The target is a siderophore-interacting protein C-terminal domain-containing protein from Pseudonocardiaceae.

Target sequence: MGRSVGFRAGNSGYRAPSTGTVLLVADETALPALAAILESGVPADTRIFAEVPGEDHRVDLDGPVTWLYRGTDAPGTHVLRAITDLPPPAPDYAWVCGESGLATAVRRHLVKDRGVDRRSVTFSGYWKLGAART

Starting minibinder sequence: DEEEEREKLVEKIEKLAEEKKDPNLLKMAKSALFYISNGEPPDGSEKSPVENLREIYRFLEKR

Predicted structure:
């Protein structure tokens, strides 16, 4: 169980260190948690990505969010591309929550391709594409 | 009883989202609610489904 506790900023185990750069990634299921993190205060140079179904799912948040629109693509497709295109240096801490594949893919990229310490990434799947519903 | 609490929260969230009269907020909330209510988080999730729903509700209250 990957429960993280530390710097109190909201739900979902956000535990950024007091110094360093922060990356925040969410889809619509994690926007409430993201909002709480932003309201608690984050470093000024924090990068924020939100992938939602479309422009009509955008909501006002405290900070300069880069909005990405999923459309009919698989969760994580657009946000992973955007993060992969970010120039060095890698963030010192990342918080990545939303669809399971989205969270896993972003974490993998940060750890394997950018050299981010796996202990510096908080990630959680809130849902998984293809789960049963009506 | 966790199932019962989830069902009650879903109803509260839907009612609150509709009351806001904000089309974007409503669409966002319905999408989030649908996926959280109808899926299971993977093993190792840091947050329970009920806790996620409570966070959606608080988020809407502030709007």
């Amino acid at each position: 169980m990957g429960r993280s506790v530390g710097f109190r900023a909201g739900n979902s185990g956000y535990r950024a260190p007091s110094t360093g750069t922060v990356l925040l990634v969410a889809d619509e299921t994690a926007l409430p948690a993201l909002a709480a993190i932003l309201e608690s205060g984050v470093p000024a140079d924090t990068r924020i990505f939100a992938e939602v179904p479309g422009e009509d799912h955008r909501v006002d948040l405290d900070g300069p969010v880069t909005w990405l629109y999923r459309g009919t693509d698989a969760p994580g497709t657009h946000v992973l591309r955007a993060i992969t295109d970010l120039p060095p240096p890698a963030p010192d801490y990342a918080w990545v929550c939303g669809e399971s594949g989205l969270a896993t893919a972003v974490r993998r990229h940060l750890v394997k391709d950018r050299g981010v310490d796996r202990r510096s990434v908080t990630f959680s799947g809130y849902w998984k594409l293809g789960a049963a519903r009506t | 009883d966790e199932e019962e609490e989830r069902e009650k929260l879903v109803e509260k969230i839907e009612k609150l989202a509709e009351e806001k009269k904000d089309p974007n907020l409503l669409k966002m909330a319905k999408s989030a609610l649908f996926y959280i209510s109808n899926g299971e988080p993977p093993d190792g999730s840091e947050k329970s489904p009920v806790e996620n729903l409570r966070e959606i509700y608080r988020f809407l209250e502030k709007r």

All structures and binding outcomes here are computational predictions, and none has been measured.

The first mutant combines K to P at position 27 with F to P at position 59, and is predicted to bind far worse than the start. K27, in helix 2, forms a salt bridge with target D56, while F59, in helix 3, rests against target P32 and A35. With the prolines, the binder cannot be placed reliably. Proline lacks the backbone NH that a helix needs, so either mutation could distort the fold.

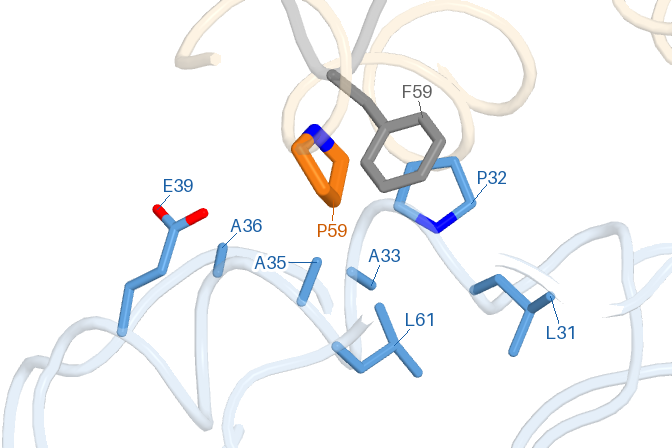
F to P at position 59, overlaid on the earlier pose near target P32 and A35, with the old side chain gray, the new one orange and target residues blue. The close-ups each come from a single predicted structure, whose polar contacts are dashed; a bond that most other predictions lack is treated as absent in the text.

Pairing E to K at position 11 with P to V at position 41 is predicted to improve binding. Neither site, in helix 1 and a loop respectively, holds a steady target contact before or after. Nearby, however, binder E40 and S45 gain hydrogen bonds to the backbone of target K128 and G125. Removing proline may let the loop settle, though the two mutations cannot be credited separately. This mutant becomes the current lead.

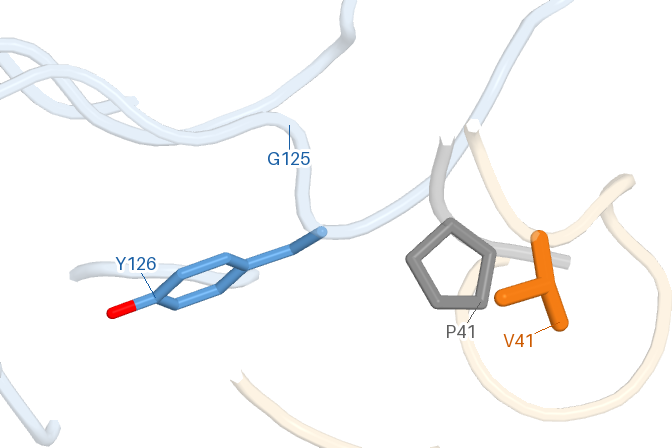
P to V at position 41, with target G125 and Y126.

With E to W at position 40 and P to A at position 42, the modelled interface deteriorates sharply. Tryptophan lies against target Y126, W127, K128 and A131, but the loop's backbone bond to K128 disappears. Alanine reaches only target G125, whereas proline also covered S100, Y126 and W127. The binder shifts, and either mutation could be responsible.

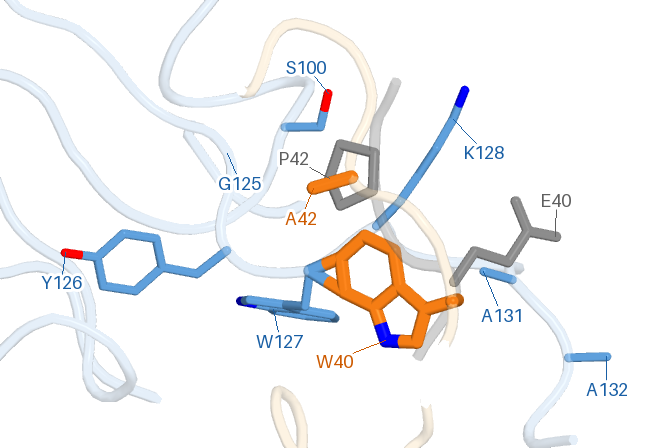
E to W at position 40 and P to A at position 42, with target S100 and G125 through K128.

The mutant with R to E at position 6 comes out far behind in the prediction. Neither side chain at this helix 1 site engages the target steadily. Elsewhere, binder E55 loses a hydrogen bond to target S12 and binder K47 gains one to target G10. These changes do not readily explain so large a setback.

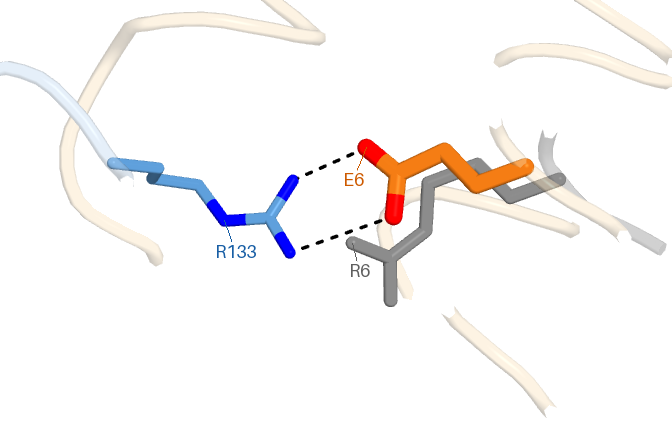
R to E at position 6, with target R133.

Changing I to V at position 56 leaves predicted binding about the same. Both branched side chains reach target P32 from helix 3, so the extra carbon appears dispensable. The current lead keeps isoleucine.

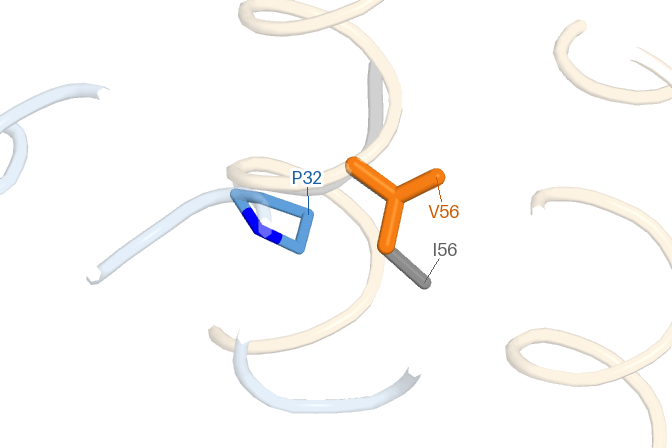
I to V at position 56, with target P32.

The mutation M to L at position 28 is predicted to impair binding severely. From helix 2, methionine touches target E28, L31, H57 and V59. Leucine keeps L31 and V59 and adds P32, but loses E28 and H57 as the binder moves. This patch probably suits a long, flexible side chain better than a branched one.

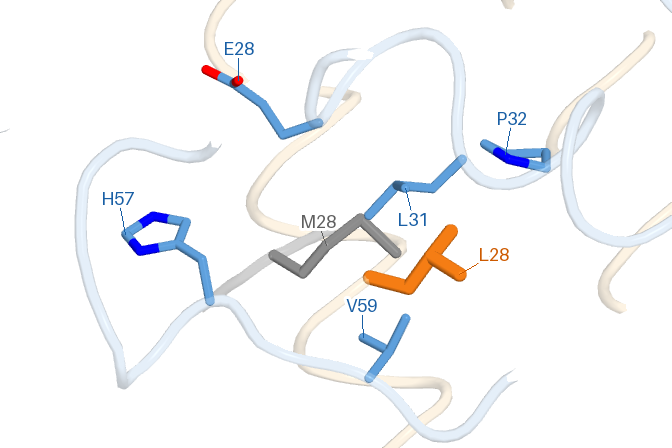
M to L at position 28, among target E28, L31, P32, H57 and V59.

A mutant carrying K to Q at position 47 is predicted to bind worse. The loop lysine lies along target S12 and Y126 and hydrogen bonds to both. Glutamine retains only the bond to S12, suggesting that a shorter, neutral side chain bridges these residues poorly.

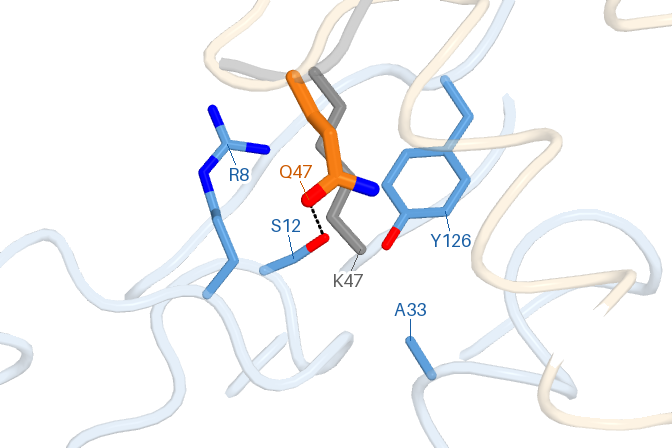
K to Q at position 47, with target S12 and Y126.

The modelled interface deteriorates with E to G at position 46. This loop glutamate only grazes target S124, and glycine makes no lasting contact. Farther away, binder S31 exchanges its hydrogen bond to target E28 for one to target H57. Glycine may loosen the loop enough to affect the neighboring helix.

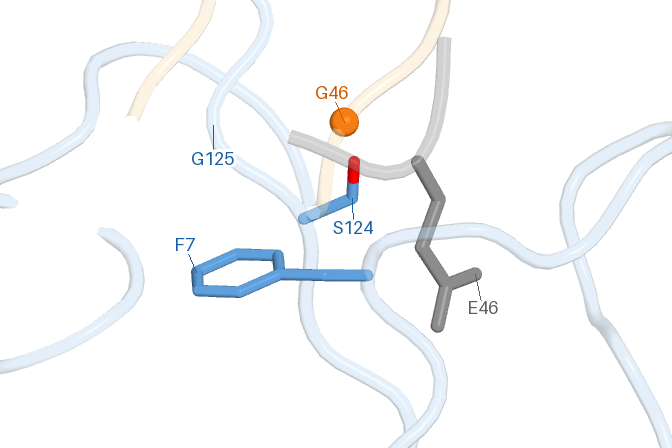
E to G at position 46, with target F7, S124 and G125.

Mutating S to I at position 31 gives a design predicted to bind far worse. The serine, in helix 2, hydrogen bonds to target E28. Isoleucine touches target E28 and H57 but has no hydroxyl to offer. The binder shifts and its N24 loses hydrogen bonds to the backbone of target E55 and R58, which suggests there is little room for added bulk at position 31.

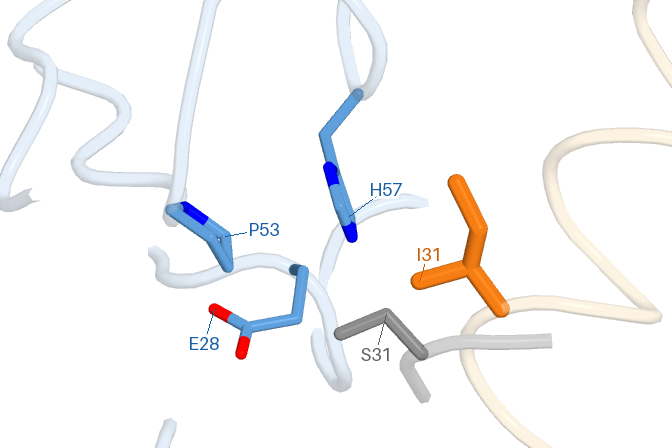
S to I at position 31, with target E28, P53 and H57.

The mutation E to N at position 51 is predicted to impair binding. Neither residue makes a steady target contact from this site in helix 3. Binder P42 loses touch with target S100 and Y126, but the link to the mutation is unclear.

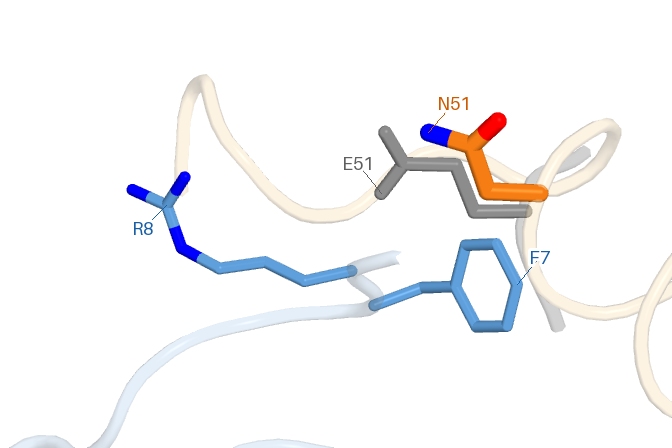
E to N at position 51, with target F7 and R8.

With N to G at position 52, the mutant comes out behind in the prediction. Asparagine leans on target Y126 from helix 3, and glycine has no side chain to replace it. Binder I36 also loses that tyrosine. Reduced coverage of the ring is a plausible cause, as is glycine's poor fit to helices.

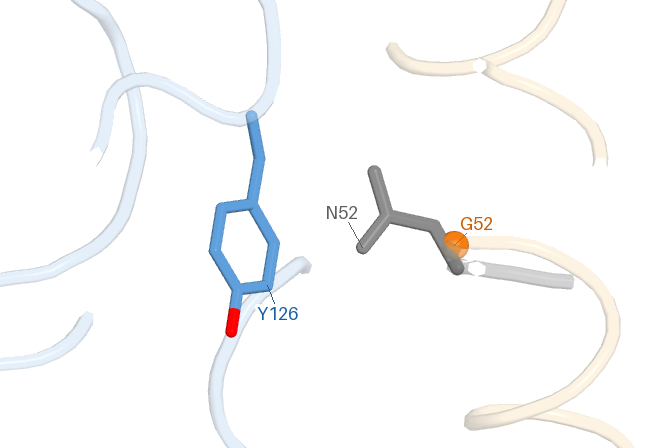
N to G at position 52, with target Y126.

On changing S to H at position 31, the modelled interface deteriorates greatly. Histidine preserves a hydrogen bond to target E28, adds one to H57 and reaches P53. Yet binder M28 loses target L31, and binder I36 loses target Y126. As with isoleucine, size seems to be the difficulty, and hydrogen bonding does not make up for it.

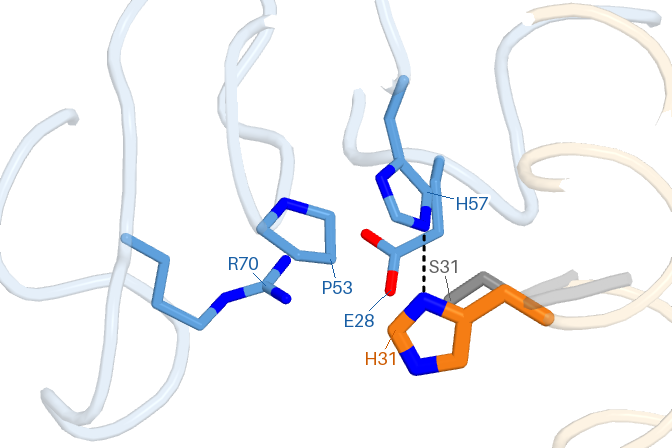
S to H at position 31, with target E28, P53, H57 and R70.

The mutant with E to M at both positions 51 and 55 is predicted to bind worse. In helix 3, M51 only brushes target A9 and G10, where glutamate had no steady partner. M55 meets target N11 and A33, giving up the hydrogen bond to target S12 and the contact with P32. The added nonpolar surface apparently gains little, though the two effects cannot be separated.

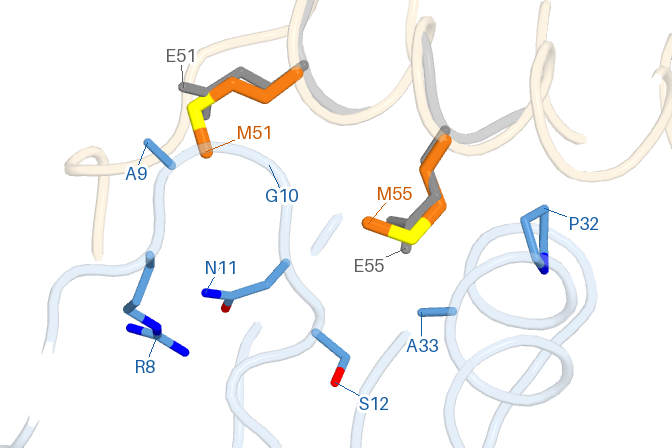
E to M at positions 51 and 55, with target R8 through S12, P32 and A33.

Changing L to P at position 25 is predicted to impair binding drastically. Leucine makes only glancing contact with target V59, yet the mutant yields no trustworthy bound arrangement. Proline probably disturbs helix 2, which presents binder N24, K27 and M28 to the target.

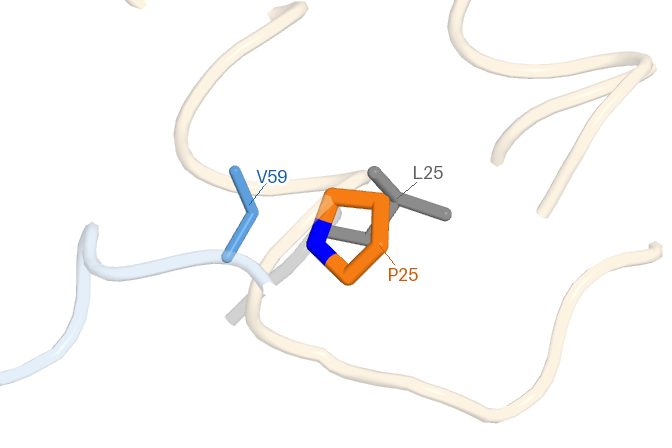
L to P at position 25, overlaid on the earlier pose near target V59.

With N to I at position 52, the modelled interface improves. Isoleucine sits against target Y126, as asparagine did. Binder I36 gains contact with target W127, although binder E55 loses target P32 and A33. Together with the glycine result, this suggests that the tyrosine ring favors a substantial nonpolar neighbor. The mutation joins the current lead.

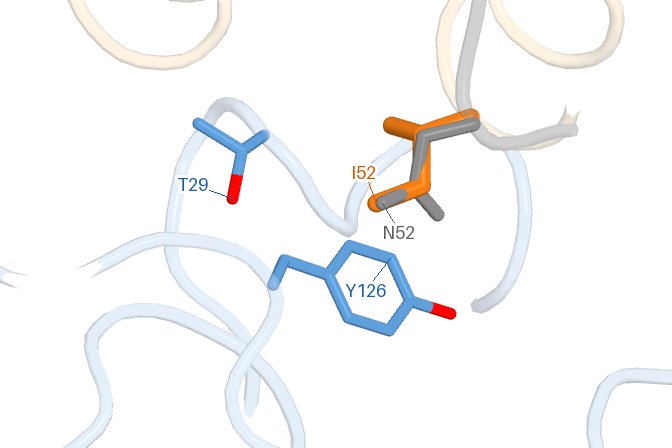
N to I at position 52, with target T29 and Y126.

Combining S to Y at position 31 with S to T at position 45 puts the mutant far behind in the prediction. Tyrosine hydrogen bonds to the backbone of target D56 in place of target E28, while threonine loses the loop's bond to target G125. The binder moves, breaking the original hydrogen bonds of its N24. Crowding at position 31 fits the earlier mutants, but T45 may contribute.

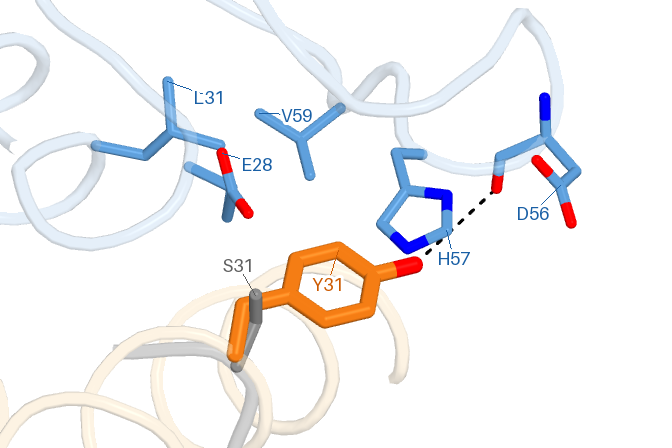
S to Y at position 31, with the old binder overlaid on the new pose near target E28, D56 and H57.

A mutant with Y to N at position 35 is predicted to bind better. Tyrosine contacts target W127 from helix 2. Asparagine keeps that contact and adds a hydrogen bond to target E28, whose carboxylate is a natural partner for an amide donor. That bond may outweigh the contacts binder I36 loses with target Y126 and W127. This mutant becomes the current lead.

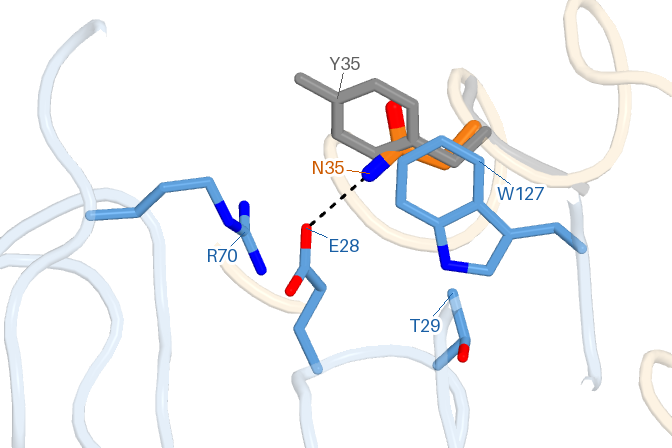
Y to N at position 35, with target E28, T29, R70 and W127.

Together, E to Y at position 40 and I to V at position 56 are predicted to impair binding. Tyrosine meets target Y126, but the backbone bond to target K128 and the contact with G130 vanish. Valine still touches target P32 and made little difference alone in an earlier lead, so the loop mutation is the likelier cause.

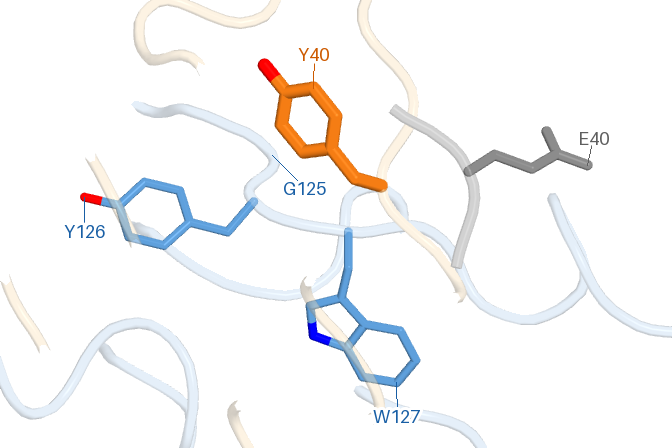
E to Y at position 40, with the old binder overlaid on the new pose near target G125, Y126 and W127.

The mutant with P to D at position 23 comes out about level in the prediction. At this site early in helix 2, either residue only skims target D56, consistent with a peripheral role. The current lead keeps proline.

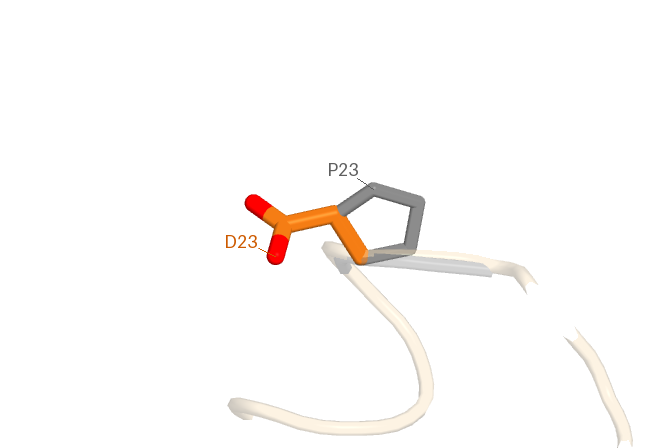
P to D at position 23, with no target residue close enough to be drawn.

The best design overall carries E to K at position 11, P to V at position 41, N to I at position 52 and Y to N at position 35. It is predicted to bind far better than the start, and its interface is modelled with confidence.

Final sequence: DEEEEREKLVKKIEKLAEEKKDPNLLKMAKSALFNISNGEVPDGSEKSPVEILREIYRFLEKR

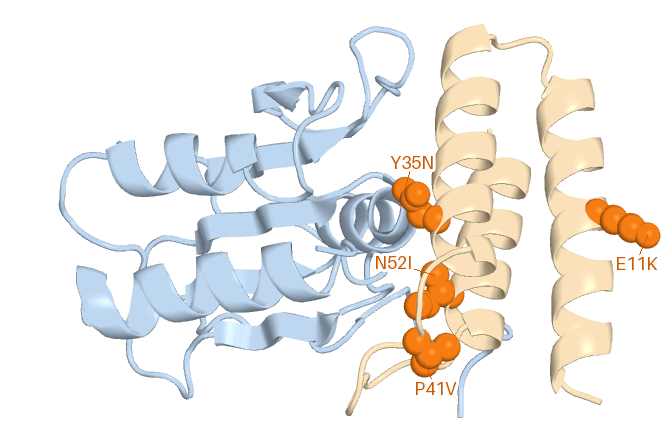
The final complex, with the target pale blue, the binder pale orange and side chains that differ from the start as orange spheres.

Against this target, the predictions favor an intact helix 2 fitted closely to target E28 and the loop from E55 to V59. On that helix, N24 hydrogen bonds to the target backbone, K27 pairs with target D56, and flexible M28 lies against target L31 and V59. Small hydrogen bond donors, S31 and N35, suit target E28.

Along target G125 through K128, they favor backbone bonding from binder E40, a hydrogen bond from S45 and close packing by P42, with a long lysine at position 47 and a nonpolar isoleucine at position 52 against target Y126. Helix 3 also supplies hydrophobic side chains for target P32, with F59 and either isoleucine or valine at position 56, while its K62 pairs with target E39.

The predictions disfavor new prolines in the contacting helices, bulk at position 31, leucine at 28, glycine at 46 or 52, and probably aromatic residues at 40. They also favor keeping binder R6 and E51, even though neither has a steady target contact.